# Varying a minibinder against a bacterial anti-sigma factor antagonist

The target is a bacterial anti-sigma factor antagonist, possibly one domain of it: MAIKTTTLQSGKIGVIEVKGSLVGGEETDELRSAVADFVEQGNKKLIIDLAKVTYLNSTAIGVLVQAHTTYSKNKGHVKLCGINKSINNIFVITKLTMVFDVAETREDAIKTFEDGK

The starting binder: SEAEAKREAQKLVLKVLDETIENMEKGKYKFKSKKAEDAFFKAFVELLAVEGESAKILEKLIKNFLKVAKEALVN

Structure prediction before any mutation:
């Protein structure tokens, strides 16, 4: 099981924890579905925790961009957290650091949502 | 069939995306201007986020990205 979902603060903050490699297979489809489920529930604050993710391919990055775009259109916000140095480098070279809001840890992402950031 | 055409177009999208990321990692891209660079990355993000489109739409997006990239890069 590559995806684990929880909610925090009485359902106000959604959390999707991802494990392993996101390479366009079943695990990437699970991530896409989890994001869609939170959107259908009207969730406005989503954390995608990538701390246990070792590798992303272009399909997986696309799913993350789709999540960002969808939440932005619905006046919500997606925060990513826990990316490793290799993933961070990919985000830098593709300029996705200008798109994504990335926190170091899940706790940092939660605190920024609590602070209204 | 339409389903086969969609699958082939999806494979081509992934190939273009993967090659583009590899070239970025290798430092192969030099942009003519800041405006050209912005147009390039906008088109790249649009291609990254594509989902559930017909073969015809996917092929259009690929052609658009490749045209934008050709115009944006110093050669």
């Amino acid at each position: 099981m590559a995806i684990k979902t929880t909610t925090l603060q009485s359902g106000k903050i959604g959390v999707i924890e991802v494990k392993g490699s996101l390479v366009g297979g079943e695990e990437t489809d699970e991530l896409r579905s989890a994001v869609a489920d939170f959107v259908e529930q009207g969730n406005k604050k989503l954390i995608i925790d990538l701390a246990k993710v070792t590798y992303l391919n272009s399909t997986a990055i696309g799913v993350l961009v789709q999540a960002h775009t969808t939440y932005s259109k619905n006046k919500g916000h997606v925060k990513l957290c826990g990316i490793n140095k290799s993933i961070n480098n990919i985000f830098v070279i593709t300029k996705l650091t200008m798109v994504f809001d990335v926190a170091e840890t899940r706790e940092d992402a939660i605190k920024t949502f609590e602070d209204g950031k | 069939s339409e389903a086969e055409a969609k699958r082939e177009a999806q494979k081509l999208v992934l190939k273009v995306l993967d090659e583009t990321i590899e070239n970025m990692e290798k430092g192969k891209y030099k942009f003519k201007s800041k405006k050209a660079e912005d147009a390039f990355f906008k088109a790249f993000v649009e291609l990254l986020a594509v989902e559930g489109e017909s073969a015809k739409i996917l092929e259009k997006l690929i052609k658009n990205f490749l045209k934008v990239a050709k115009e944006a890069l110093v050669n």

All structures and changes in binding described here are computed predictions, not measurements.

## 1. E51D

What does E51D do to the binder's affinity for the target?

Prediction: Nothing meaningful. Glu51, in a binder loop, forms a salt bridge with target Arg32 and rests against Gln66. The shorter aspartate keeps only the Gln66 contact, so the bridge seems dispensable here. The starting design remains the incumbent, the best so far.

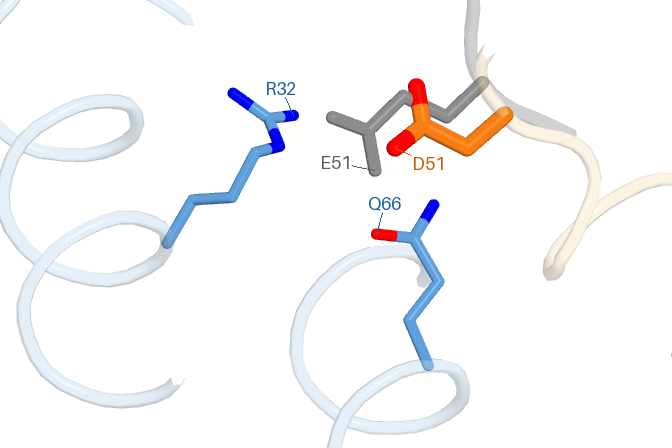
E51D beside target Arg32 and Gln66, with the old side chain gray, the new one orange and target residues blue. Throughout, dashed lines are the polar contacts of just the one model drawn; the discussion ignores those that don't recur across predictions.

## 2. F44Y

After F44Y, does the binder hold the target more or less avidly?

Prediction: Less avidly, it seems. Phe44, in the binder's second helix, lies against target Thr94. With tyrosine, the complex cannot be placed reliably, perhaps because the added hydroxyl is hard to accommodate. Phe44 stays.

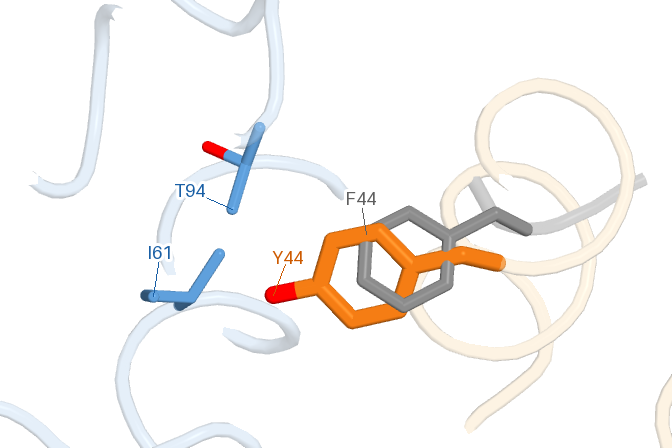
F44Y with target Ile61 and Thr94.

## 3. L17V

Does L17V compromise recognition of the target?

Prediction: No, recognition improves. Leu17, in the binder's first helix, presses on target Ser58, which valine only grazes. Meanwhile, binder Leu48 gains contacts with target Val65 and Leu96, suggesting that the smaller residue lets the hydrophobic surfaces settle together. This candidate becomes the incumbent.

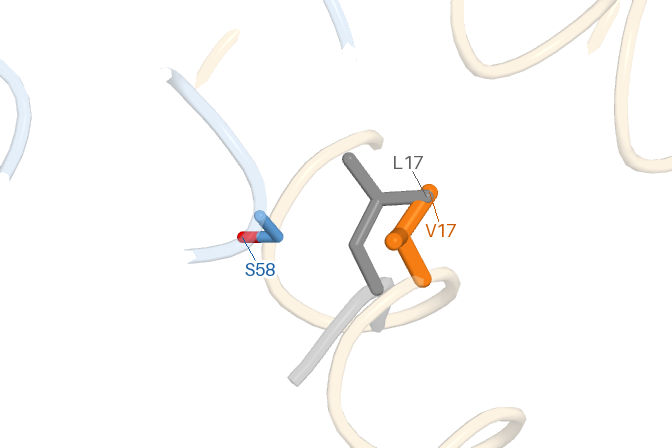
L17V beside target Ser58.

## 4. F44Q

What does F44Q do to affinity?

Prediction: Lowers it sharply. A flexible polar amide replaces the ring against target Thr94, and no dependable binding arrangement emerges. Glutamine probably cannot supply the same broad nonpolar face. The incumbent stands.

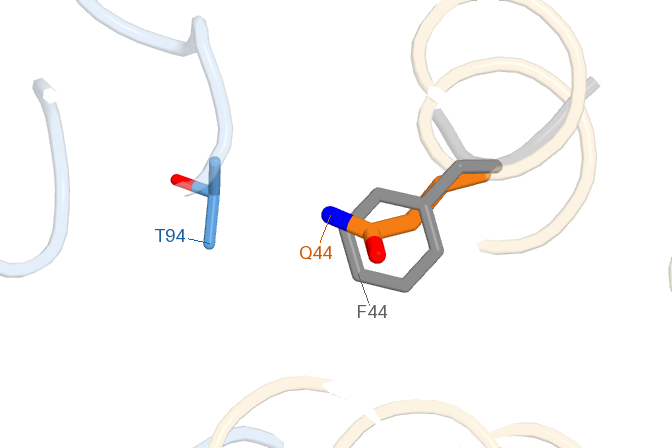
F44Q beside target Thr94.

## 5. A49E

After A49E, is binding more or less avid?

Prediction: Much less avid. Ala49, in the binder's second helix, just brushes target Val65, Gln66 and Thr69. Glutamate leaves the docking uncertain, plausibly because a long, charged side chain finds too little room. Alanine stays.

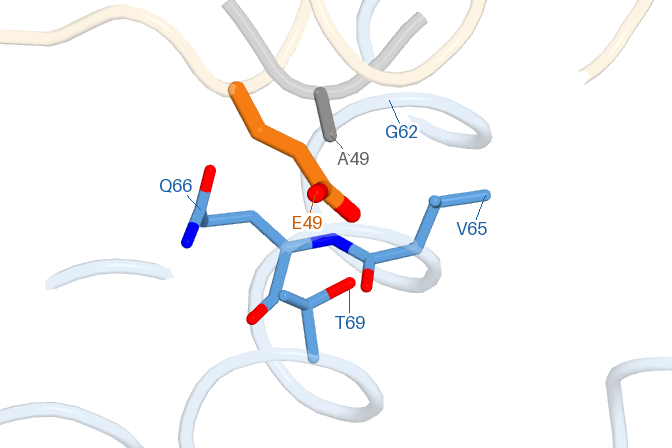
A49E laid onto the earlier design's pose, with target Gly62, Val65, Gln66 and Thr69.

## 6. F44L

Does F44L compromise recognition?

Prediction: Yes, severely. Leucine keeps the position facing target Thr94 hydrophobic, yet yields no convincing complex. Hydrophobicity alone apparently cannot replace the ring's size and flatness, and the incumbent holds.

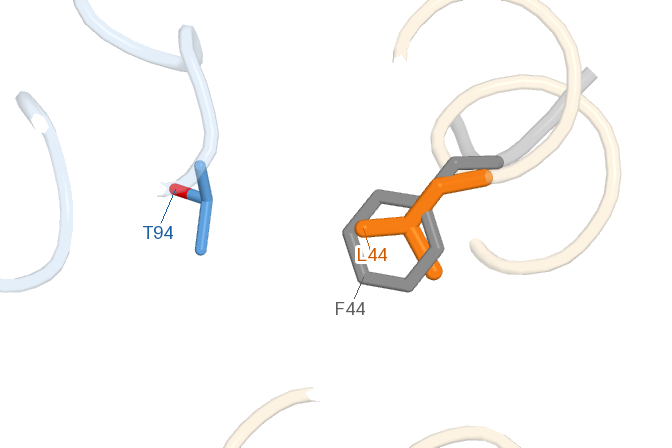
F44L with target Thr94.

## 7. F41L

How does F41L affect affinity?

Prediction: Affinity falls steeply. Phe41, in the binder's second helix, covers target Thr94 and Lys95. With leucine, the binder's placement becomes doubtful, possibly because the smaller side chain cannot span both residues. Phe41 is retained.

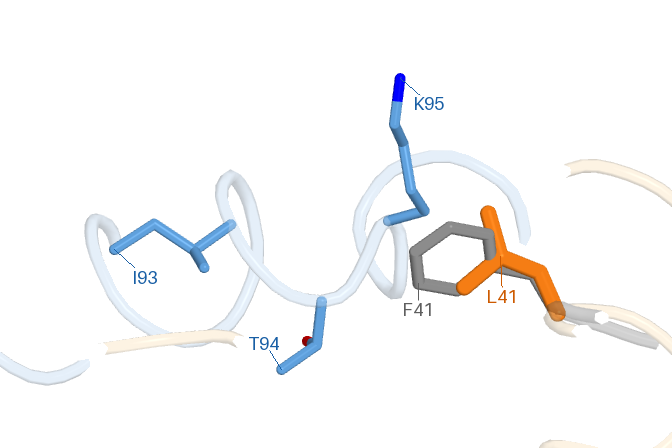
F41L near target Ile93, Thr94 and Lys95.

## 8. A49S

After A49S, does the binder bind more or less avidly?

Prediction: Apparently neither. Alanine's glancing contacts give way to serine packing against target Thr69, and binder Val50 gains a backbone hydrogen bond to target Gln66. Serine seems small enough to fit, but the new contacts bring no clear advantage, so Ala49 stays.

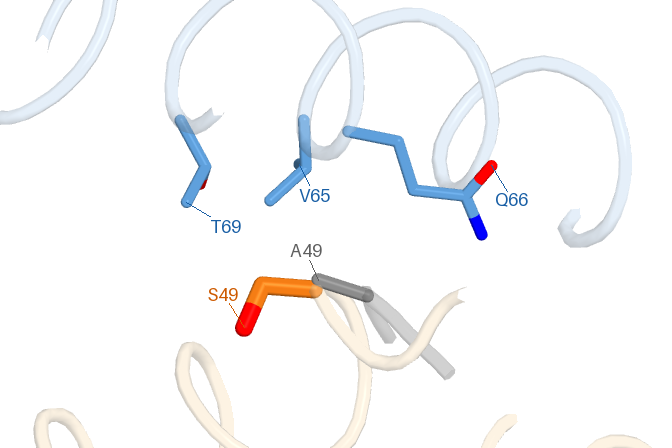
A49S with target Val65, Gln66 and Thr69.

## 9. F44I

Does F44I impair recognition of the target?

Prediction: Yes, greatly. With isoleucine replacing the ring on target Thr94, no trustworthy pose is found. Tyrosine is the least damaging replacement here, which suggests that a flat aromatic shape matters. The incumbent is unchanged.

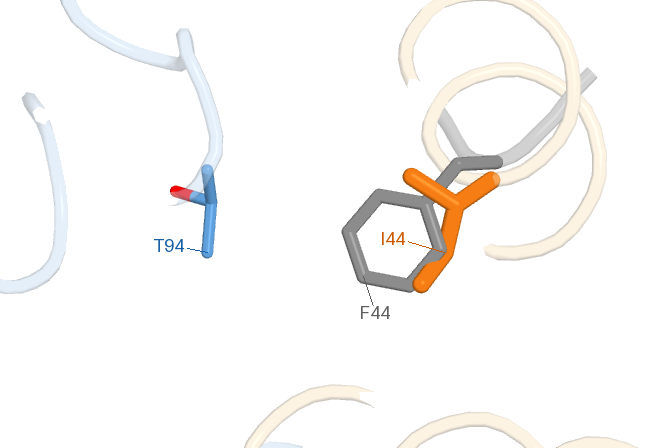
F44I next to target Thr94.

## 10. V74E

What does V74E do to affinity?

Prediction: Affinity holds steady. Position 74 lies in a loop at the binder's C-terminal end, where neither valine nor glutamate consistently touches the target. That probably explains why a new charge matters so little. The substitution is not kept.

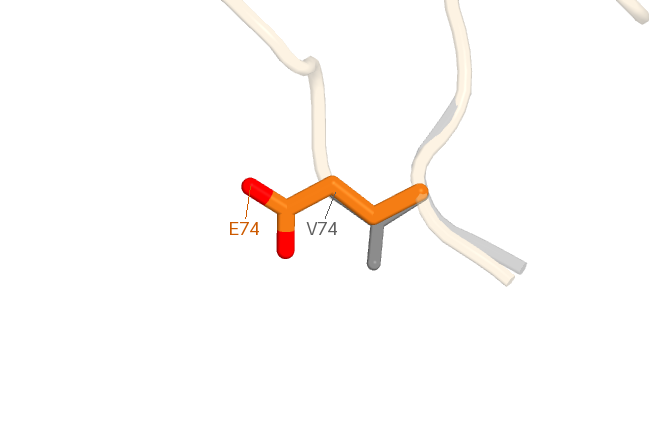
V74E, with no target residue close enough to draw.

## 11. E37D

After E37D, is the target held more or less avidly?

Prediction: Far less avidly. Glu37, in the binder's second helix, lies along target Lys95 and forms a salt bridge with it. Aspartate preserves the charge but gives no reliable complex; being one methylene shorter, it may lack the reach. Glu37 stays.

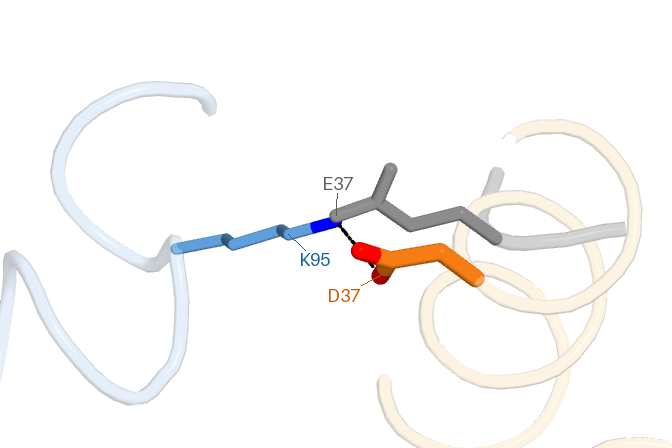
E37D beside target Lys95.

## 12. L48V

Does L48V compromise recognition?

Prediction: Yes, badly. From the binder's second helix, Leu48 reaches a hydrophobic patch formed by target Ile61, Val65 and Leu96. Valine leaves the binding arrangement unresolved, likely because it is too short to fill that patch. The incumbent stands.

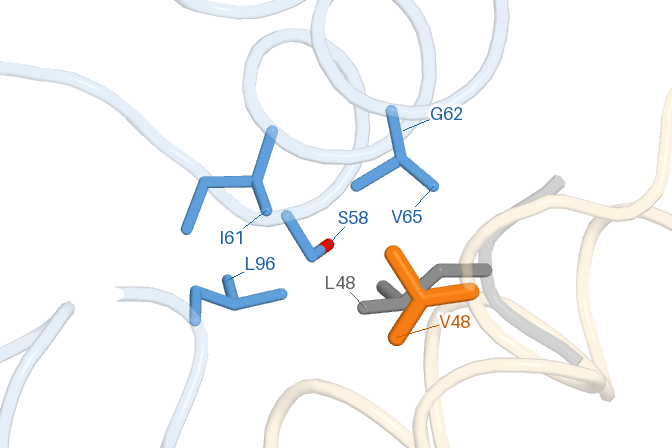
L48V among target Ser58, Ile61, Gly62, Val65 and Leu96.

## 13. V45F

What does V45F do to the binder's affinity?

Prediction: Lowers it. Val45, in the binder's second helix, skims target Val65, Leu96 and Val99, whereas phenylalanine packs against Lys95, Leu96 and Val99. These fuller contacts do not explain the loss. Valine stays.

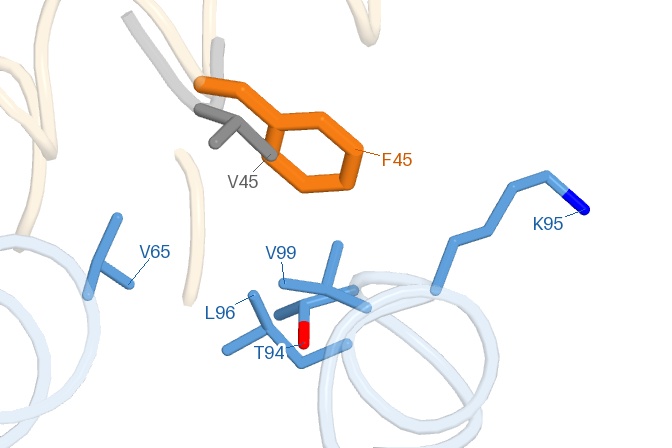
V45F with target Val65, Thr94, Lys95, Leu96 and Val99.

## 14. E37Y

After E37Y, is binding more or less avid?

Prediction: Far less avid, it seems. Tyrosine cannot reproduce the salt bridge to target Lys95, and the candidate has no credible docked position. Together with the aspartate result, this suggests that both charge and length matter. Glu37 is retained.

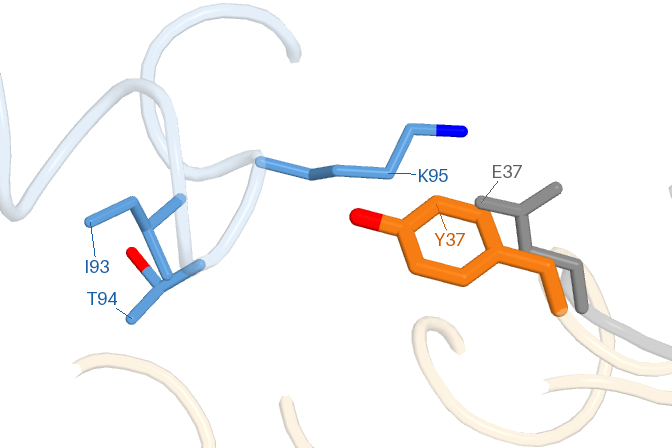
E37Y near target Ile93, Thr94 and Lys95.

## 15. M24L

Does M24L impair recognition of the target?

Prediction: No, it improves recognition. At this position in the binder's first helix, methionine and leucine both rest on target Ile93 and Thr94, so the contacts leave the gain unexplained. The less flexible leucine may simply fit more snugly. This candidate, which also carries L17V, becomes the incumbent.

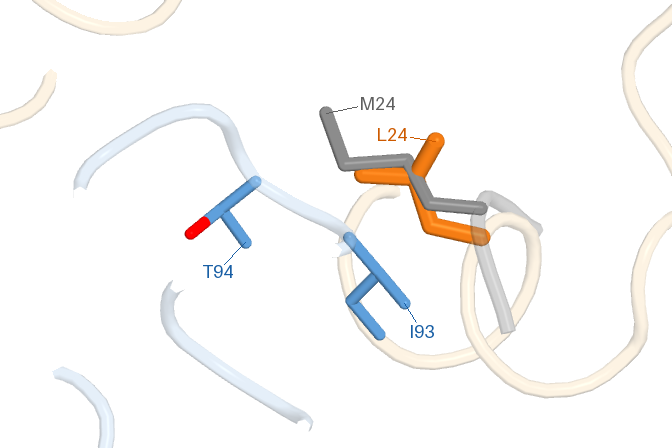
M24L beside target Ile93 and Thr94.

## 16. A49L

What does A49L do to affinity?

Prediction: Lowers it greatly. Alanine lightly touches target Val65, Gln66 and Thr69, while leucine gives no well-defined complex. Since glutamate also fares badly and serine is tolerated, size is the likely constraint. The incumbent holds.

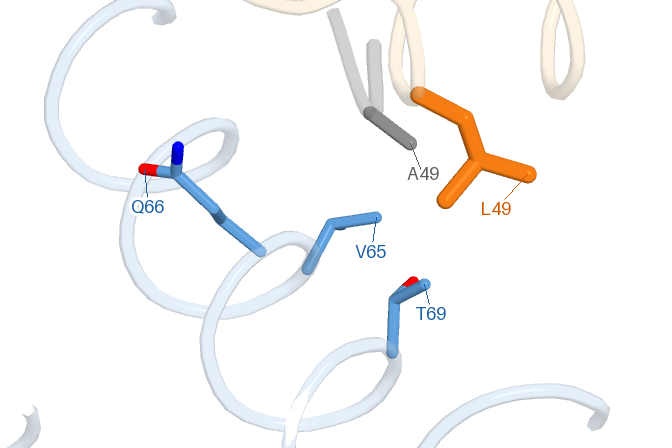
A49L with target Val65, Gln66 and Thr69.

## 17. V13W

After V13W, does the binder bind more or less avidly?

Prediction: Far more avidly. Val13, in the binder's first helix, makes no lasting contact with the target. Tryptophan reaches target Ser58, Thr59 and Gly62, and binder Glu51 also gains contact with Gly62. The broad indole ring plausibly covers helix surface that these small residues leave exposed. The substitution is kept.

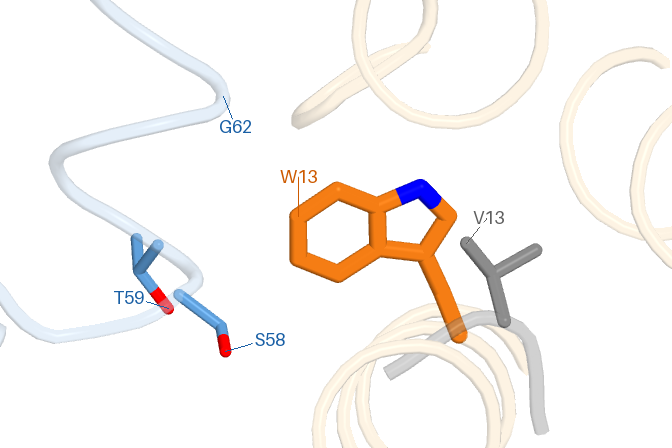
V13W with target Ser58, Thr59 and Gly62.

## What does this target want from a binder?

The best design carries V13W/L17V/M24L and is predicted to bind far better than the start, with a confidently modelled interface: SEAEAKREAQKLWLKVVDETIENLEKGKYKFKSKKAEDAFFKAFVELLAVEGESAKILEKLIKNFLKVAKEALVN

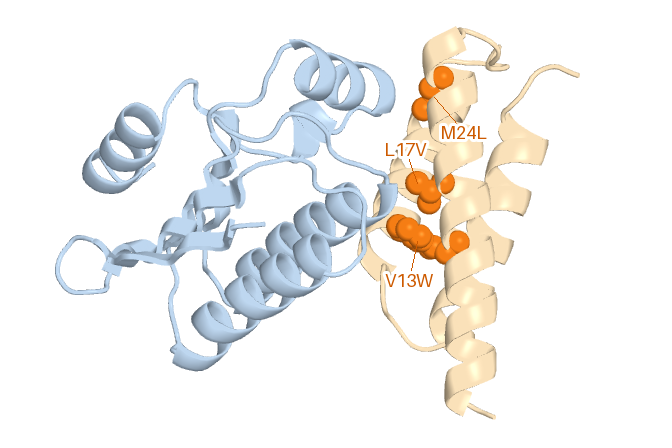
The final complex, with the target pale blue, the binder pale orange and side chains that differ from the start as orange spheres.

On the binder's first helix, the predictions favor a large aromatic at 13 over target Ser58, Thr59 and Gly62, a compact valine at 17 beside Ser58, and leucine at 24 against Ile93 and Thr94.

On the second helix, they favor phenylalanines at 41 and 44 around target Thr94, leucine at 48 on the patch of Ile61, Val65 and Leu96, and glutamate at 37 to reach Lys95. Binder position 49 does best small, as alanine or serine.

Binder Asp18 and Glu53 also hydrogen-bond to target Ser58 and Gln66, respectively, and binder Glu25 meets target Ile90 and Ile93, but no candidate tests their importance. The loop substitutions E51D and V74E make little predicted difference.

The predictions argue against shortening binder Glu37 or Leu48, removing the charge at 37, giving up either phenylalanine ring, adding a hydroxyl at 44, or adding bulk at 45 or 49.